# Fitting a nanobody to a tryptophan and its charged surroundings on thioredoxin

The site on thioredoxin, a small redox protein, posed a mixed chemical problem: a tryptophan and several aliphatic residues lay among acidic and basic side chains. A binder had to cover nonpolar surface without stranding the polar groups beside it. All structures and effects on binding here are a model's predictions, and none was measured.

Target sequence: MYTELTEDTLQNIVNDNEKVVVQYGATWCGNCRIMKPKFKKLAAENEEIPFLYVDAEKLPESRKLATVDNLPTFAIFKNGELVNQVQSNQAESLINLFNELH

Starting nanobody: QVQLQESGGGLVQAGSSLRLACAATGSTSGFNLMGWYRQAPGKQRGMVAIILIDGSTYYADSVKGRFTISRDNAKNTVYLQMNSLKPEDTATYYCHAGNSNRLPFLGDKYNYWGQGTQVTVSS

A model of the two together, with the target as the first chain:
């Protein structure tokens, strides 16, 4: 299920869910806007898994759960821990990253 | 290799207007956005307004409707028109140039910052 995080609480969410997928972005980031529909489509295909959009400027504690300097950055979490991340504007990279959650 | 020079700050009464300017000189092909950040004492530097090379603009919620960012491409200069100023707008205002795919961390070699101009709004 796709959600935009409004409170700096990503740590709680990754602790409370077996699998979590994150897109880190910012409002002014053009590639973040291009990739958001692709992220939402993947979320709709996997409704049992939380897919979270996190503004990396506004939510610094949530940003710290991964290494975020280029945007968009996608991250996958399993059992409270970061599994992997990728910085990309390509849908294939997001799909390949997601497939590592098995 | 990029230099940013701010101007237009000052001390004003609440309800007044100010216009900030930031001129970019040097090798300007390396960035696709410019904007303004501000930092009040005891707070972190935060985004105020950004304008992209395509003309798209983005504003912090606290300044929407009061501040307007614009760009003069011929002069490589961005302006921040600040209307209806409030004491909460008191801060050092920093010009920023960077890239729309990179967070604007201080000290990062892909981000350029001016020295800052003080805006003080008295009640």
């Amino acid at each position: 299920m796709y959600t935009e995080l409004t409170e700096d609480t990503l740590q709680n969410i990754v602790n409370d869910n077996e699998k979590v997928v994150v897109q880190y972005g910012a409002t002014w980031c053009g590639n973040c806007r291009i990739m958001k529909p692709k992220f939402k489509k993947l979320a709709a295909e996997n409704e049992e898994i939380p897919f979270l959009y996190v503004d990396a400027e506004k939510l610094p504690e949530s940003r710290k759960l991964a290494t975020v300097d280029n945007l968009p950055t996608f991250a996958i979490f399993k059992n409270g821990e970061l599994v992997n991340q990728v910085q990309s504007n390509q849908a294939e990279s997001l799909i390949n990253l997601f497939n590592e959650l098995h | 290799q990029v230099q940013l020079q701010e101007s237009g700050g000052g001390l004003v009464q609440a309800g007044s207007s100010l216009r900030l300017a930031c001129a970019a000189t040097g090798s300007t092909s390396g960035f696709n956005l410019m904007g303004w950040y501000r930092q009040a004492p005891g707070k972190q530097r935060g985004m105020v307004a950004i304008i992209l090379i395509d003309g798209s603009t983005y504003y912090a919620d606290s300044v929407k409707g009061r501040f307007t960012i614009s760009r003069d491409n011929a002069k490589n200069t961005v302006y921040l028109q600040m209307n209806s100023l409030k004491p909460e707008d008191t801060a050092t205002y920093y010009c920023h140039a960077g890239n729309s795919n990179r967070l604007p961390f201080l000290g990062d070699k892909y981000n350029y910052w001016g020295q800052g101009t003080q805006v003080t709004v008295s009640s």

Numbering runs sequentially along each chain and follows no antibody scheme. Initially, the binder's CDR2 residues I50 and Y58 lay against target W28, and its framework Y37 hydrogen-bonded to target E57. CDR3 reached the target's D69–L71 loop. Each variant was built on the running best and compared with it.

## S100->L

Binder S100, in CDR3, only grazed target W28 and C29. Leucine was predicted to be severely damaging, and the model could not place the variant reliably. The sparse original contacts did not explain this, though serine may have helped shape the loop.

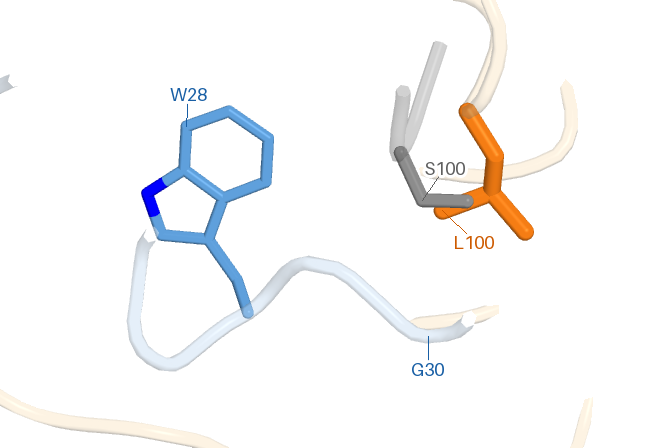
S100->L overlaid on the earlier pose near target W28 and G30, with the old side chain gray, the new one orange and target residues blue. Here and below, any dashes link polar atoms that lie close in one sampled model; the text follows the consensus of the predictions, so the two can differ.

## R102->Q and F105->M

In CDR3, R102 rested against target D69 and hydrogen-bonded to N70, while F105 lay against target R63 and D69. The pair was computed to be strongly unfavorable, leaving no dependable binding mode. Losing either the charge near D69 or the aromatic ring could have been responsible.

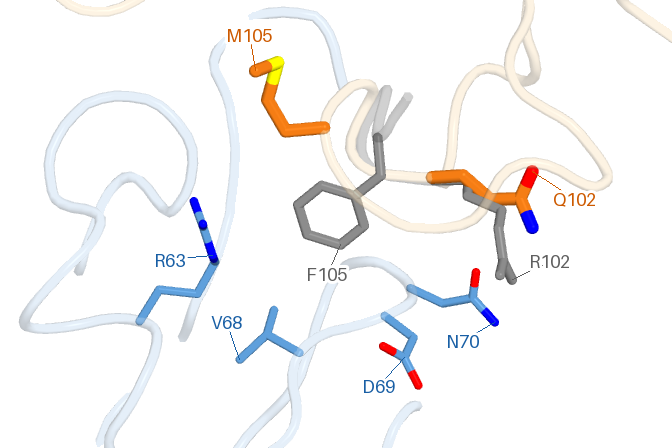
R102->Q and F105->M with target R63, V68, D69 and N70.

## R102->K

This mutation kept the positive charge of the arginine that met target D69 and N70. It was predicted to be damaging. Lysine only brushed target W28, D69 and N70, although binder N101 gained a hydrogen bond to target N31. Arginine's broad, hydrogen-bonding guanidinium probably supplied something that charge alone could not.

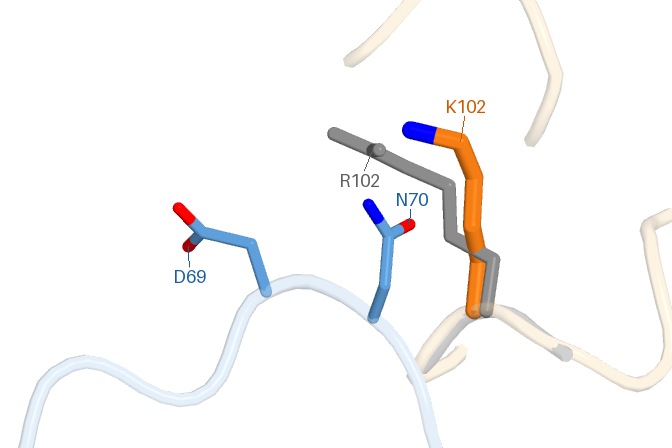
R102->K beside target D69 and N70.

## F105->Y

A hydroxyl was added to the ring lying against target R63 and D69. The change was predicted to be tolerated, with no clear gain, and was not kept. Tyrosine preserved both contacts and hydrogen-bonded to R63 and the backbone of target V68. Those bonds may only have repaid the cost of removing water from the hydroxyl.

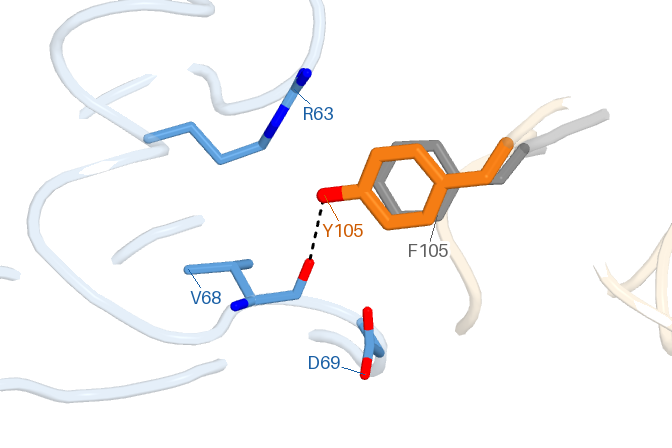
F105->Y with target R63, V68 and D69.

## S100->R

The serine skirting target W28 and C29 became long and cationic. Arginine was computed to be highly unfavorable, and no trustworthy complex emerged. Since leucine had fared similarly, losing the small serine seemed a likelier cause than charge.

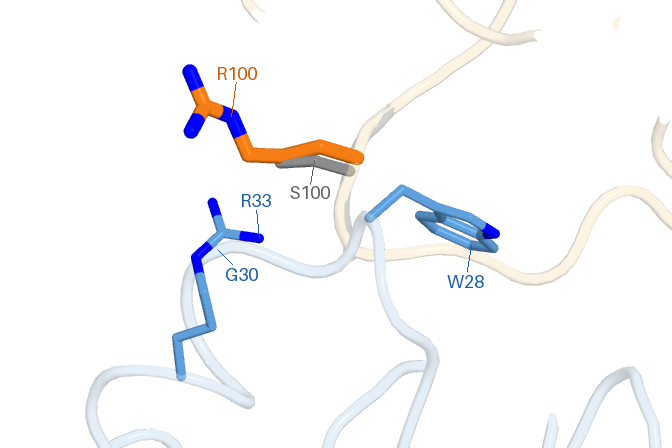
S100->R near target W28, G30 and R33.

## L52->N and L103->G

Binder L52, in CDR2, made marginal contact with target W28. CDR3's L103 nestled among target W28, A56, V68 and L71, and its backbone hydrogen-bonded to that of D69. Together the mutations were predicted to be very damaging, with the pose left uncertain. Glycine would plausibly have emptied that hydrophobic pocket, but its effect was not separated from asparagine's.

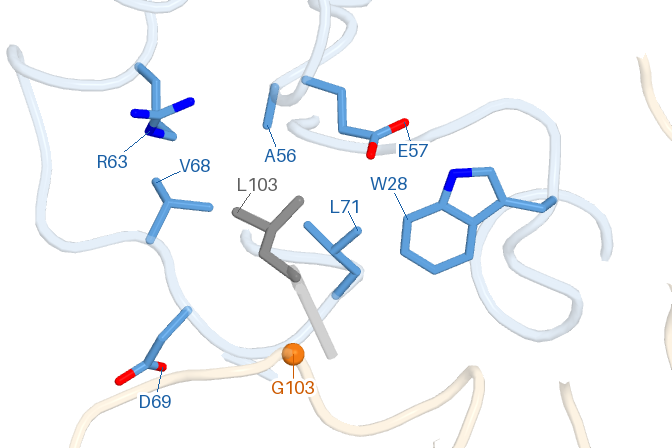
L103->G overlaid on the earlier pose among target W28, A56, V68 and L71.

## L103->Y

Here the leucine between target W28, A56, V68 and L71 was replaced alone. The computed effect was sharply unfavorable, and the nanobody found no convincing placement. A rigid aromatic ring probably suited the pocket's shape poorly.

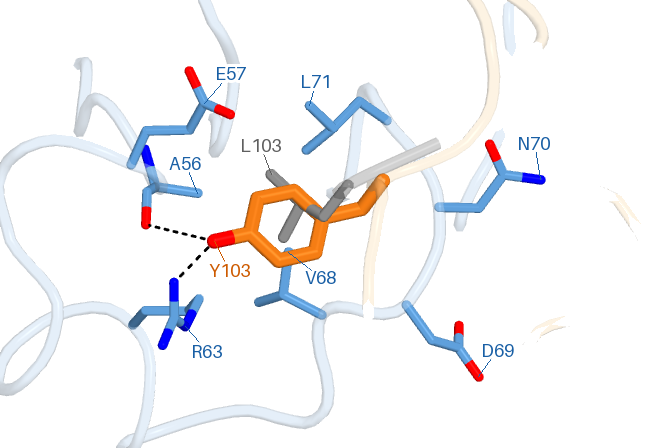
L103->Y with target A56, V68, D69 and L71.

## L103->R

The same leucine, with its nonpolar contacts, gave way to arginine. Predictions marked this as severely damaging and settled on no reliable pose. Despite nearby target E57 and D69, the pocket would likely have buried the charge among hydrophobic groups.

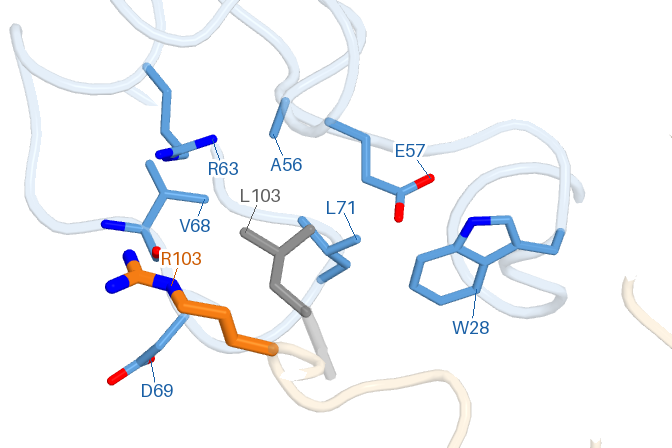
L103->R overlaid on the earlier pose near target W28, E57, V68, D69 and L71.

## N99->Q and L103->P

CDR3's N99 lightly touched target W28, while L103 filled the pocket and bonded to the backbone of target D69. This combination was computed to be strongly unfavorable, without a credible complex. Proline lacks an amide hydrogen and restricts the backbone, so it may have disrupted that pairing, although glutamine could also have contributed.

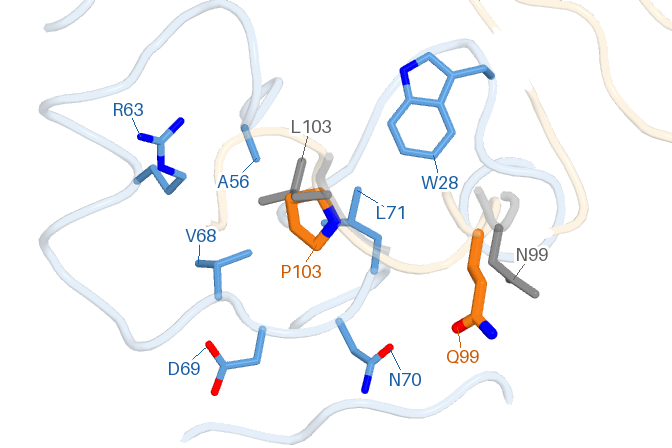
N99->Q and L103->P with target W28, A56, V68, D69 and L71.

## L33->K

Binder L33, in CDR1, scarcely reached target W28. Lysine was predicted to be advantageous, and the variant became the running best. K33 made fuller contact with W28. Its methylenes could lie along the indole with the amine near the ring or in solvent, which may explain the gain.

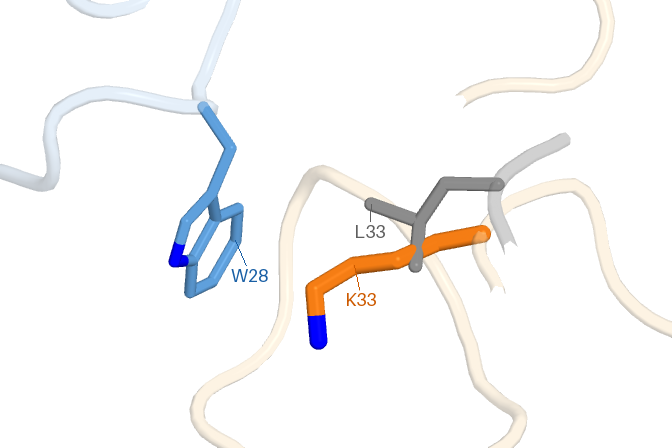
L33->K beside target W28.

## L103->M

With K33 in place, the leucine contacting target W28, A56, V68 and L71 became methionine. This was computed to be favorable and was carried forward. M103 kept A56, V68, L71 and the backbone bond to D69, gave up W28, and added packing with target E57 and D69. Binder F105 lost its contact with D69. A flexible, unbranched nonpolar chain apparently followed the pocket more closely.

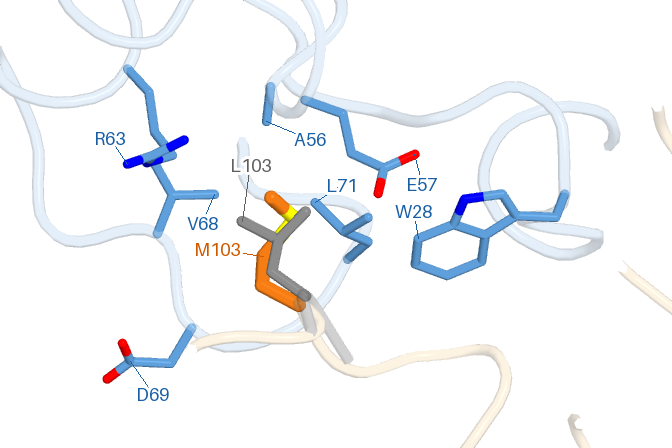
L103->M among target W28, A56, E57, V68, D69 and L71.

## P104->L

CDR3's P104 sat against target W28 in the running best. Leucine there was predicted to be highly damaging, and the binding mode became uncertain. Proline's ring may have both fitted the indole and held the loop in shape.

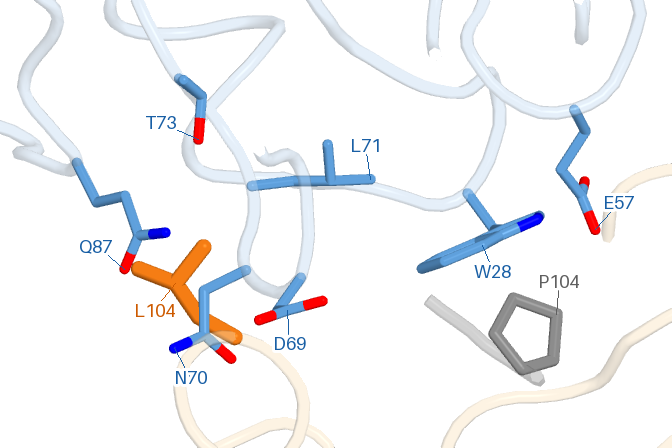
P104->L overlaid on the earlier pose near target W28, E57 and L71.

## S100->W

Binder S100 still made only glancing contact with target W28 and C29. Tryptophan was computed to be unfavorable. It touched the same residues just as lightly, while binder R102 lost its packing against target D69. A large residue could thus be accommodated, but seemingly disturbed the loop and gave nothing back.

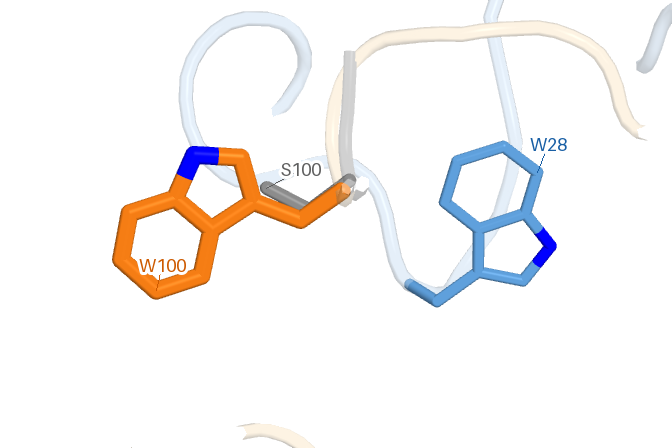
S100->W near target W28.

## S100->L and N101->G

These mutations replaced the serine bordering target W28 and C29 and its CDR3 neighbor N101, whose backbone hydrogen-bonded to that of target L71. The predicted result was very damaging, with no well-defined complex. Glycine may have loosened the loop, but leucine alone had already been harmful in the starting design.

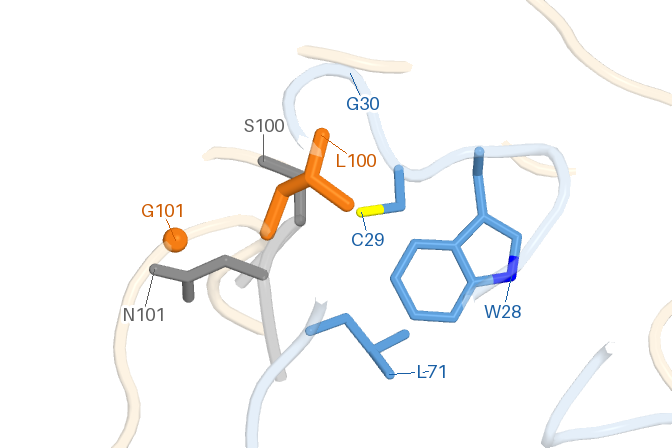
S100->L and N101->G overlaid on the earlier pose with target W28, C29, G30 and L71.

## T28->I and F105->N

Binder T28, in CDR1, had no persistent target contact, and F105 now lay only against target R63. The pair was predicted to be advantageous and became the running best. N105 hydrogen-bonded to target R63 and D69, binder M103 gained contact with R63, and I28 still made no lasting contact. An amide that both accepts and donates hydrogen bonds plausibly suited these opposite charges, though neither mutation was tested alone.

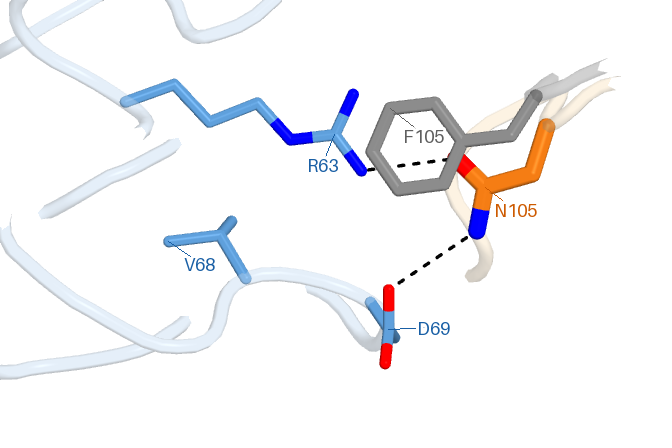
F105->N with target R63, V68 and D69.

## S100->Y and N101->K

Binder S100 now skimmed target W28, C29 and G30, and N101 retained its backbone bond to target L71. Replacing both was computed to be strongly unfavorable, and no reliable pose remained. The result fitted a preference for serine at 100 but left lysine's share unknown.

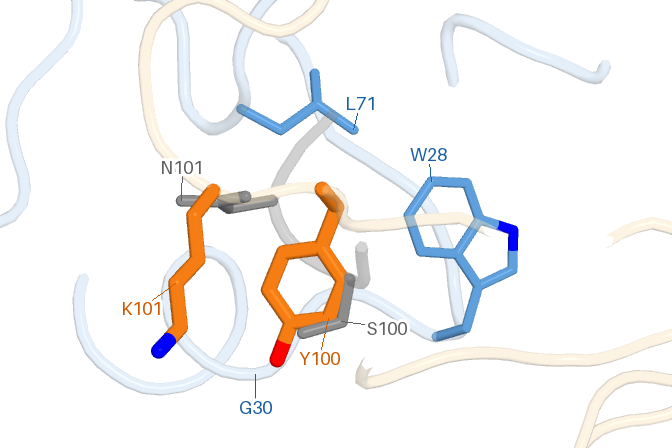
S100->Y and N101->K overlaid on the earlier pose near target W28, G30 and L71.

## P104->I

The proline against target W28 became a beta-branched residue. Isoleucine was predicted to be severely damaging. It lost W28, while its backbone hydrogen-bonded to target R63. Binder M103 regained W28, and framework Q44 bonded to target E61. These shifts suggested a rearranged interface whose new contacts did not make up for the proline.

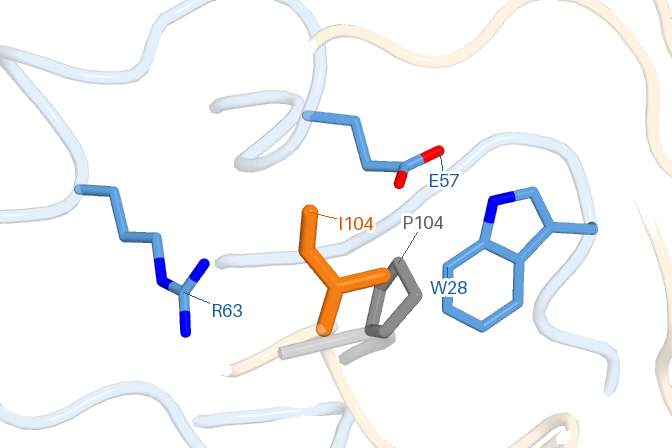
P104->I with target W28, E57 and R63.

## What the predictions favored at this site

The best design overall carried T28->I, L33->K, L103->M and F105->N. Its interface was modelled with confidence, and its predicted binding was far better than that of the starting nanobody.

Final nanobody: QVQLQESGGGLVQAGSSLRLACAATGSISGFNKMGWYRQAPGKQRGMVAIILIDGSTYYADSVKGRFTISRDNAKNTVYLQMNSLKPEDTATYYCHAGNSNRMPNLGDKYNYWGQGTQVTVSS

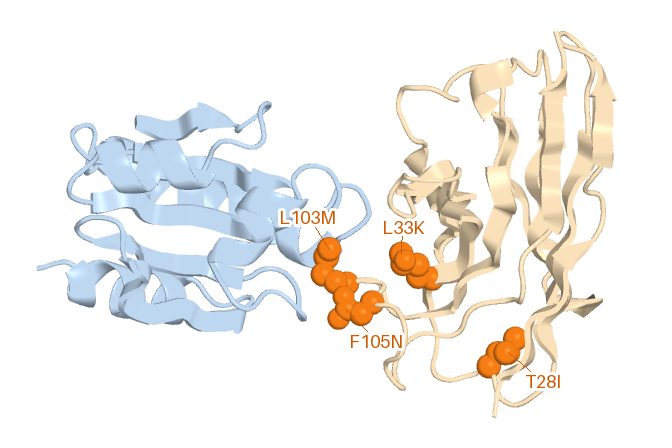
The final complex, with the target pale blue, the binder pale orange and side chains that differ from the start as orange spheres.

The predictions favored surrounding target W28 with binder K33, I50, Y58 and P104. Y58 also met target T27 and hydrogen-bonded to target R33, while Y37 bonded to target E57. Positions 37, 50 and 58 were never varied, so their best side chains remained unknown.

In CDR3, the model preferred a flexible nonpolar side chain at 103, with methionine ahead of leucine, alongside backbone bonds from 101 and 103 to target L71 and D69. It favored arginine at 102 for target D69 and N70. Position 105 accepted an aromatic ring, but the best design had a small amide there bridging target R63 and D69.

The predictions argued against tyrosine or arginine at 103, lysine at 102, branched aliphatic replacements for P104, and larger residues at 100, where serine was preferred despite its slight contact with the target.